A binder for this site on a DUF6915 family protein from Alphaproteobacteria faces a chemically mixed surface. Exposed leucines and aromatic rings lie beside arginine, lysine and glutamate side chains, and the site runs from helices into loops. Covering the nonpolar parts sheds water favorably, but any polar group buried along the way needs a new partner.

The target sequence is: MAHCYYHAVSSARKWGGDPVEYQHLHDWFDESKMLLADFRHRALRHHAEGIWKLQQNFGTTLLLSTGRIVPVRLIGEQHVLEDLGRIPSFADWALRIQPERWMAPPSRIREVEVA

The starting design, a 72-residue minibinder with three helices, is: RNRKEVANSVYRDLIDYFDLELSRIRANGGVISSDDLKTLRVFEFLLNMFRDLVDDSLYERYERIFDDFFNQ

Predicted structure:
């Protein structure tokens, strides 16, 4: 399956360099496929918080072999936009999840103000 | 990367997102909206769902953050 390489090729068309220079950033987004085998794995990393975490993991800039410096945030935004057509927050994903009682133990979270 | 390593990596991400959300709530006066509650419960759901796939130390880190915020 080569669709992750598609993102790397797209990055190189946008900012130059060789697709392989981008591959590790794009692979990171899709690693969650090992946990959830279909498109739903995207709930784990394809969002604004995932783009933030990408930068924590890989730094804020990518230095290409051409000498160009590309913001990692733009590469992350590219990946999420190409897969989803928008950049949701994690909360956007979460508000569409409605666990049923049988799916998990009862929640321990109460409506409690922090003192 | 093997499945265990990926699970640990994703779990660590989820912990960091959860901690970030709690920090945002504290910065806004500690009031948990209805949407905040739904979001926090989804974090709880995911972090419990993957518990058996990850290192115990990661689950313990999540539990400390949870307890520090909710069990004063």
């Amino acid at each position: 399956m080569a669709h992750c390489y598609y993102h790397a090729v797209s990055s190189a068309r946008k900012w130059g360099g060789d697709p392989v220079e981008y591959q590790h950033l794009h692979d990171w987004f899709d690693e969650s496929k090992m946990l959830l085998a279909d498109f739903r794995h995207r709930a784990l990393r394809h969002h604004a918080e995932g783009i933030w975490k990408l930068q924590q993991n890989f730094g804020t800039t990518l230095l290409l072999s051409t000498g160009r410096i590309v913001p990692v945030r733009l590469i992350g935004e590219q990946h999420v936009l190409e897969d989803l057509g928008r950049i949701p927050s994690f909360a956007d994903w979460a508000l569409r999840i409605q666990p049923e009682r049988w799916m998990a133990p009862p929640s321990r979270i109460r409506e409690v103000e922090v003192a | 990367r093997n499945r265990k390593e990926v699970a640990n990596s994703v779990y660590r991400d989820l912990i960091d997102y959860f901690d970030l959300e709690l920090s945002r709530i504290r910065a806004n006066g500690g009031v948990i909206s209805s949407d905040d509650l739904k979001t926090l419960r989804v974090f709880e759901f995911l972090l419990n769902m993957f518990r058996d796939l990850v290192d115990d130390s990661l689950y313990e880190r999540y539990e400390r953050i949870f307890d520090d915020f909710f069990n004063q």

All structures and binding effects here are computed, and only experiments could confirm them. Each mutant is built on and compared with the reference, the best design so far. Mutations always refer to the binder.

Gly30Asn leaves the modelled interface about as good as before. The glycine, in the loop after the first helix, only grazes the target's Glu113 and Val114, and asparagine finds no lasting partner. The salt bridge from binder Glu44 to target Arg108 disappears at no evident cost. The starting design remains the reference.

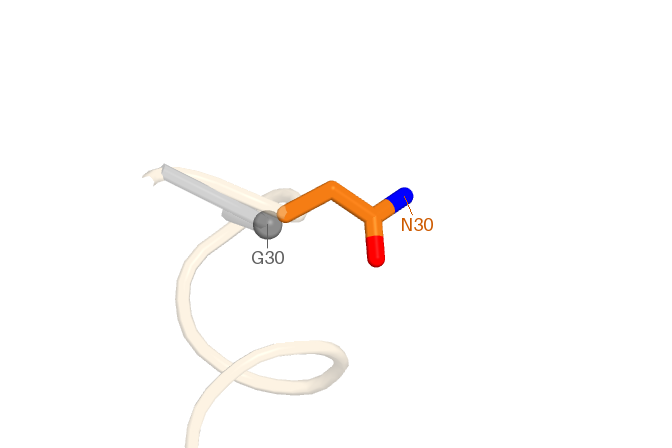
Gly30Asn, with no target residue near enough to draw; close-ups show the old side chain in gray, the new one in orange and target residues in blue. Here and below, any dashes link polar atoms that lie close in one sampled model; some don't hold up in repeat predictions, and the text doesn't count them.

Asp13Met with Phe69Tyr is predicted to destabilize the complex severely. Asp13, on the first helix, forms a salt bridge with the target's Arg45 and rests against its Lys53. Methionine touches both but offers neither a countercharge. Position 69, on the third helix, stays off the target with either ring, so the lost ion pair is the likelier cause, though the mutations are not separated. Both are dropped.

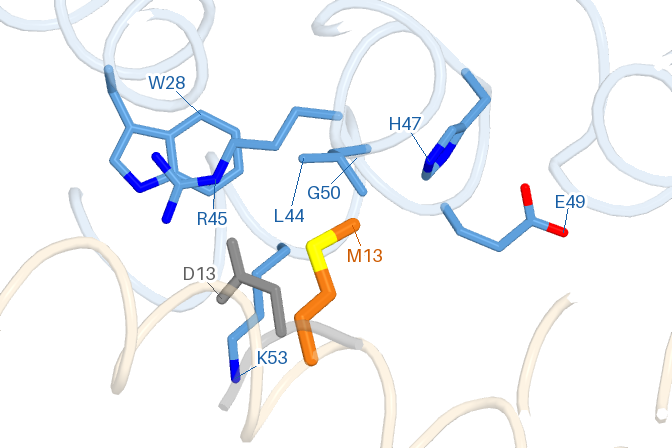
Asp13Met, with target residues including Leu44, Arg45, Glu49 and Lys53.

Asn2Gln makes no appreciable difference to the calculation. At the binder's N-terminus, either amide merely brushes the target's Met34. The extra methylene gains no firmer contact, and the reference stands.

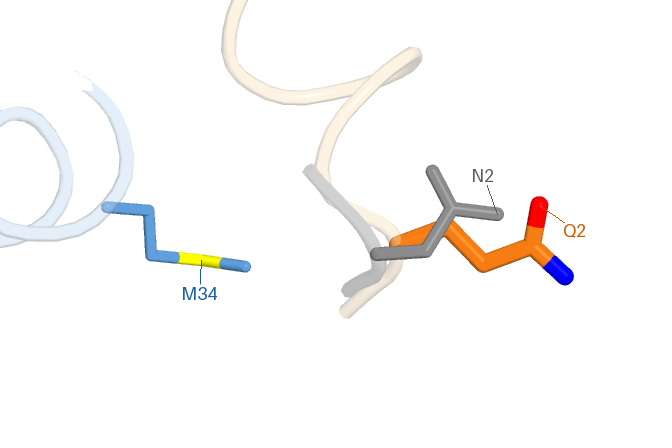
Asn2Gln beside target Met34.

Arg26Ser with Leu37Tyr is expected neither to help nor to hurt. Position 26, on the first helix, has no persistent contact before or after. Leu37, on the second, lies against the target's Ile109 and Glu111, and tyrosine extends this to Arg110. However, binder Arg41 loses its hold on Ile109, including a backbone hydrogen bond, so gains and losses may cancel. Neither mutation is kept.

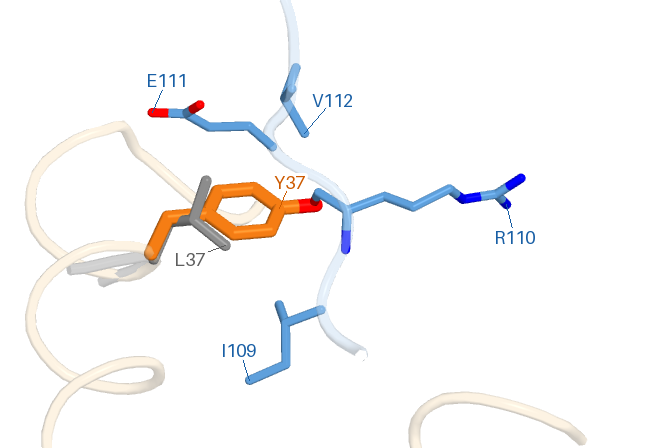
Leu37Tyr with target Ile109, Arg110, Glu111 and Val112.

The calculation disfavors Asp16Asn with Asp35Thr. Asp16, on the first helix, leans on the target's Trp52 and pairs with its Lys53, whereas the similarly shaped but neutral asparagine keeps only a faint contact with the lysine. On the second helix, threonine largely gives up the contact Asp35 makes with target Leu95. Losing the salt bridge is a plausible cost, but either mutation could be responsible, and both aspartates stay.

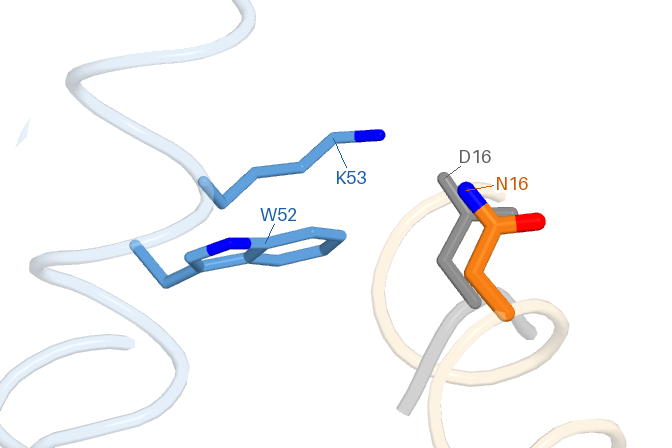
Asp16Asn with target Trp52 and Lys53.

With Val10Trp and Phe45Met, the modelled interface deteriorates sharply. Val10, on the first helix, fits among the target's Ser32, Leu35 and Leu44. Tryptophan keeps the leucines and hydrogen-bonds to the Leu44 backbone, but binder Leu14 leaves Leu44 for target Phe90, suggesting that the bulky indole forces a rearrangement. On the second helix, Phe45 covers the target's Pro99, Met103 and Ala104, and methionine loses the proline. Crowding at one site, thinner coverage at the other, or both may explain the result, and the pair is discarded.

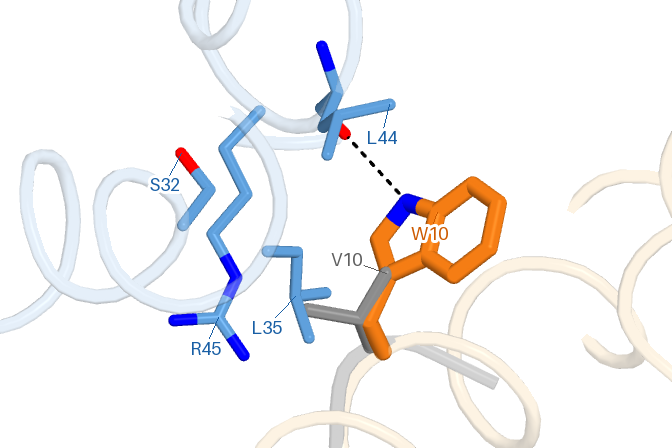
Val10Trp with target Ser32, Leu35, Leu44 and Arg45.

Lys38Phe with Val42Trp is predicted to impair binding. Both sit on the second helix and both reach further than before: position 38 adds the target's Ala94 to Leu95, and position 42 adds Ile97 to Phe90 and Ala94. Their neighbors suffer, with binder Leu37 leaving Ile109, Thr39 leaving Ala94, and Arg41 losing its hydrogen bond to Ser107. Together the large rings may keep the helix from seating closely. The reference is unchanged.

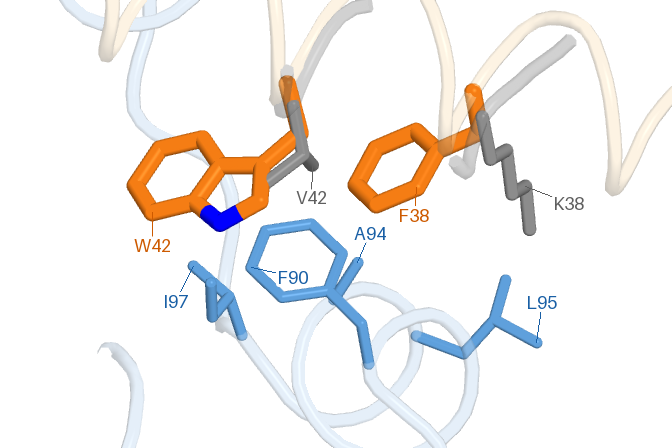
Lys38Phe and Val42Trp with target Phe90, Ala94, Leu95 and Ile97.

For Phe45Tyr, the predicted stability of the complex holds level. The ring still covers the target's Pro99, Met103 and Ala104, and the added hydroxyl finds no hydrogen-bond partner on the target. It appears to be tolerated without contributing, so phenylalanine stays.

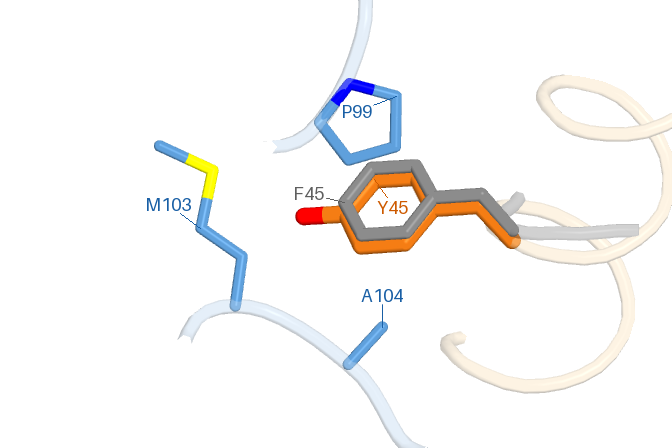
Phe45Tyr with target Pro99, Met103 and Ala104.

Arg24Lys with Thr39Val is predicted to stabilize the complex. Thr39, on the second helix, faces a nonpolar patch formed by the target's Phe90, Ala91 and Ala94. Valine has nearly the same shape, with a methyl in place of the hydroxyl, and also reaches Leu95. Lys24, on the first helix, just skims target Glu49, where arginine had no regular contact. Sparing a hydroxyl from burial is the more persuasive explanation, although valine is not tested alone. Both mutations enter the new reference.

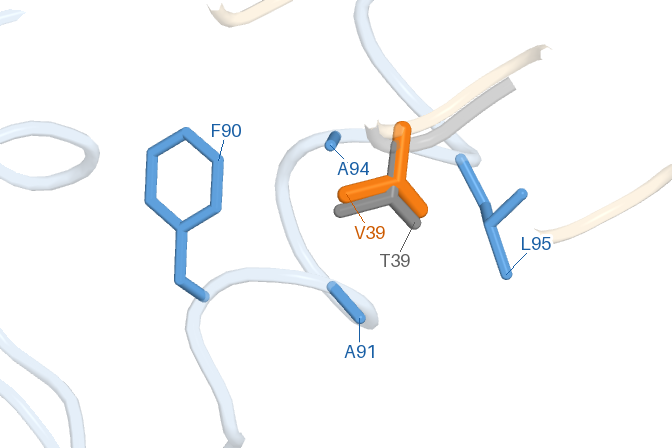
Thr39Val with target Phe90, Ala91, Ala94 and Leu95.

Arg26Glu with Phe69Tyr is neither favored nor disfavored by the calculation. Neither position engages the target, even with the charge at 26 reversed, and the pair is not adopted. Seeing Phe69Tyr tolerated here strengthens the suspicion that Asp13Met caused the earlier loss.

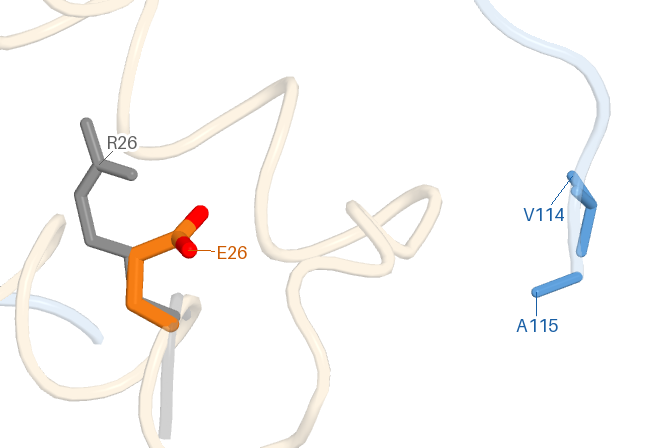
Arg26Glu with target Val114 and Ala115.

Leu46Gln with Phe70Tyr is expected to hurt considerably. Leu46, on the second helix, meets the target's Phe90, and glutamine keeps that contact while putting a polar amide in nonpolar surroundings. On the third helix, Tyr70 retains target Ile109, adds Arg110 and Val112, and hydrogen-bonds to the Arg110 backbone. Binder Lys38 meanwhile loses the contact with target Gln98 that it has in the reference. The cost of desolvating the glutamine may outweigh the tyrosine's gains, but their effects cannot be separated. Neither is carried forward.

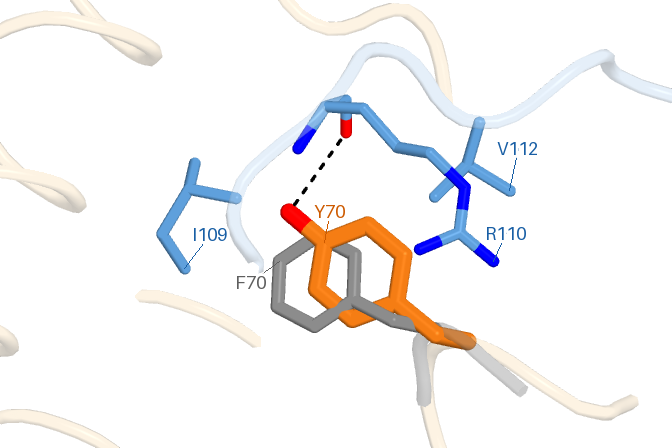
Phe70Tyr with target Ile109, Arg110 and Val112.

Leu37Asn with Phe69Tyr leaves predicted binding essentially unchanged. Asparagine gives up the leucine's contacts with the target's Ile109 and Glu111, instead hydrogen-bonding to the Arg110 backbone and touching Val112. Tyr69 again stays clear of the target. A salt bridge also appears between binder Lys24 and target Glu49, yet there is no net gain, and the reference is retained.

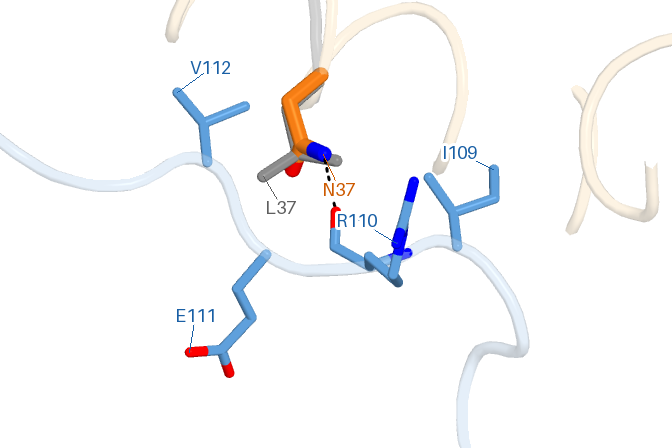
Leu37Asn with target Ile109, Arg110, Glu111 and Val112.

With Leu37Gln, the modelled interface neither improves nor deteriorates. The longer amide lies along the target's Ile109, Arg110 and Glu111 and hydrogen-bonds to the backbone of the first two, while binder Arg41 loses its hydrogen bond to Ser107. Hydrogen bonds to an exposed loop probably just replace those made with water, which would help explain why tyrosine, asparagine and glutamine all fare like leucine. Leucine stays.

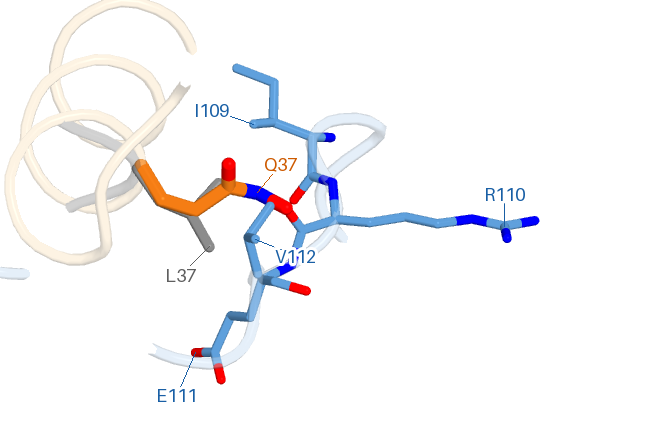
Leu37Gln with target Ile109, Arg110, Glu111 and Val112.

Asp13Ser with Val31Met is disfavored by the calculation. Serine still touches the target's Lys53 but cannot replace the salt bridge to its Arg45, and nearby binder Asp16 slips off target Trp52. Position 31, in a loop, makes no sustained contact with either side chain. Both mutants lacking Asp13 thus lose ground, which points to its charge, although each carries a second mutation. This one is also set aside.

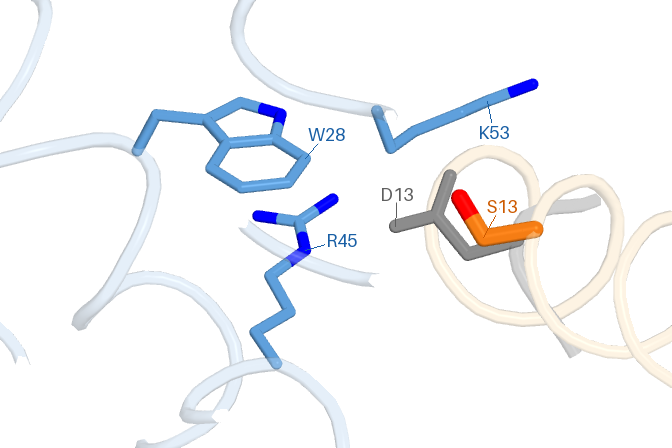
Asp13Ser with target Trp28, Arg45 and Lys53.

Tyr17Ile is predicted to improve binding. In the reference, this first-helix tyrosine contacts the target's His47, Glu49 and Lys53 and hydrogen-bonds to the backbone of its Leu44. Isoleucine keeps only Glu49 and Lys53, presumably through their aliphatic portions, and binder Leu14 also leaves Leu44. In return, binder Asp16 settles against Lys53 and binder Leu20 against Trp52. The smaller side chain may let this stretch of helix fit more snugly. As the only mutation, it can take the credit, and this mutant becomes the reference.

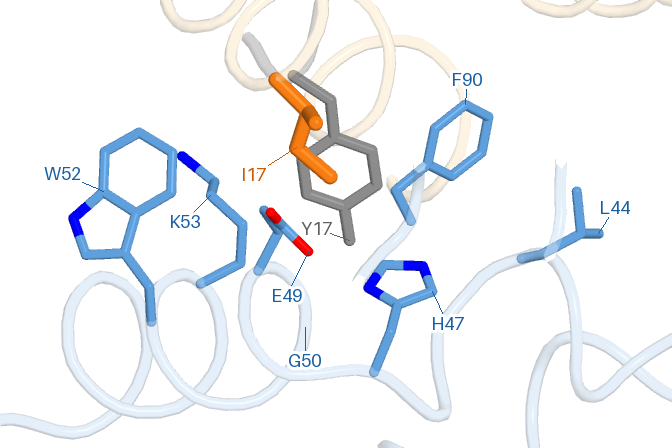
Tyr17Ile with target residues including Leu44, His47, Glu49, Trp52 and Lys53.

Arg41Lys is expected to have little effect. On the second helix, lysine preserves the arginine's contact with the target's Ser107, adds Ile109 and forms a salt bridge with Glu111. An ion pair on a flexible loop may barely repay the cost of ordering and desolvating its partners. Arginine is kept.

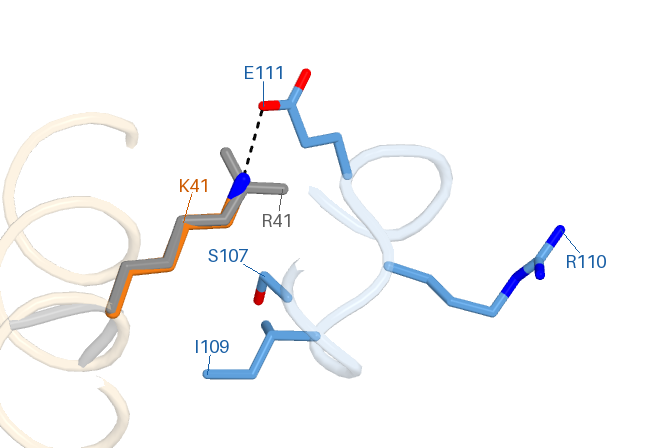
Arg41Lys with target Ser107, Ile109, Arg110 and Glu111.

The calculation is largely indifferent to Phe45Arg. The binder's new arginine abandons the target's Pro99, Met103 and Ala104 for Pro105, while binder Lys38 loses Gln98 and Arg41 loses Ser107. The contacts do not explain why so much can go without a penalty. The result does make Val10Trp the stronger suspect in its earlier pairing with Phe45Met. The reference stays as it is.

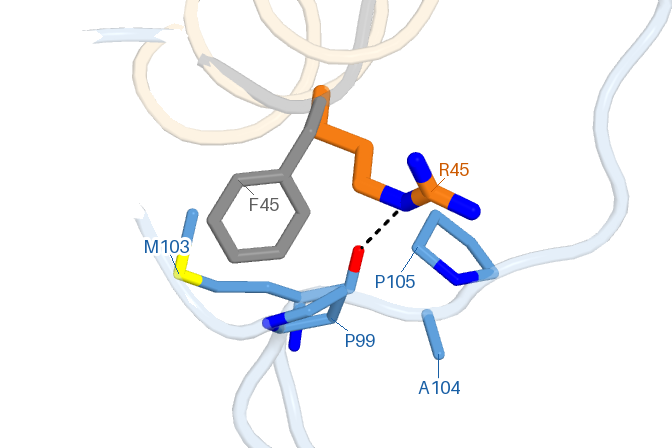
Phe45Arg with target Pro99, Met103, Ala104 and Pro105.

The best design overall carries Tyr17Ile, Arg24Lys and Thr39Val. It is strongly favored over the starting design by the calculation, and its interface is predicted with confidence.

Its sequence is: RNRKEVANSVYRDLIDIFDLELSKIRANGGVISSDDLKVLRVFEFLLNMFRDLVDDSLYERYERIFDDFFNQ

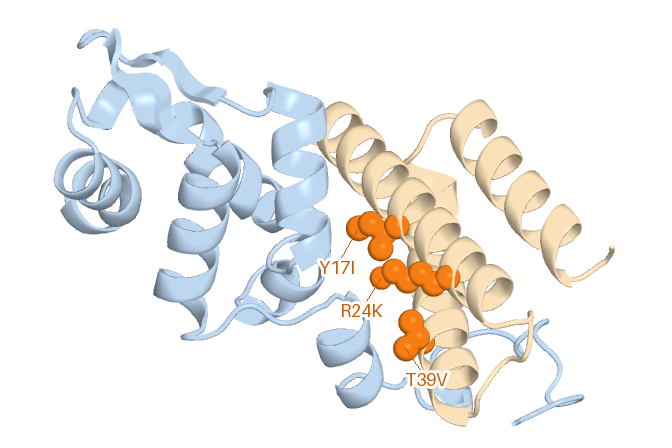
The final complex, with the target in pale blue, the binder in pale orange and side chains that differ from the start as orange spheres.

For this target, the predictions favor compact nonpolar side chains on the hydrophobic patches and acids opposite the basic residues beside them. On the binder's first helix, that means Val6 and Val10 against target Leu35, and Asp13 and Asp16 paired with target Arg45 and Lys53. Isoleucine is preferred to tyrosine at 17, the only gain traced to a single mutation, with Leu20 covering target Trp52. On the second helix, Val39, Val42, Phe43 and Leu46 gather around target Phe90, and binder Phe50 covers the target's Leu35 and Leu44.

The target's loop from Ser107 to Glu111 is held by binder Glu44, Glu63, Phe66 and Phe70, among others, but extra polar contacts to it from positions 37 and 41 bring no predicted gain. Position 45 accepts tyrosine or arginine, and the mutations tried at 2, 26 and 30 matter little.

The changes to avoid, all inferred from paired mutations, are removing the charge at 13 or 16, placing large aromatics at 10 or at 38 and 42 together, and putting a polar amide at 46. Close fit and matched chemistry appear to count for more in these predictions than added contacts.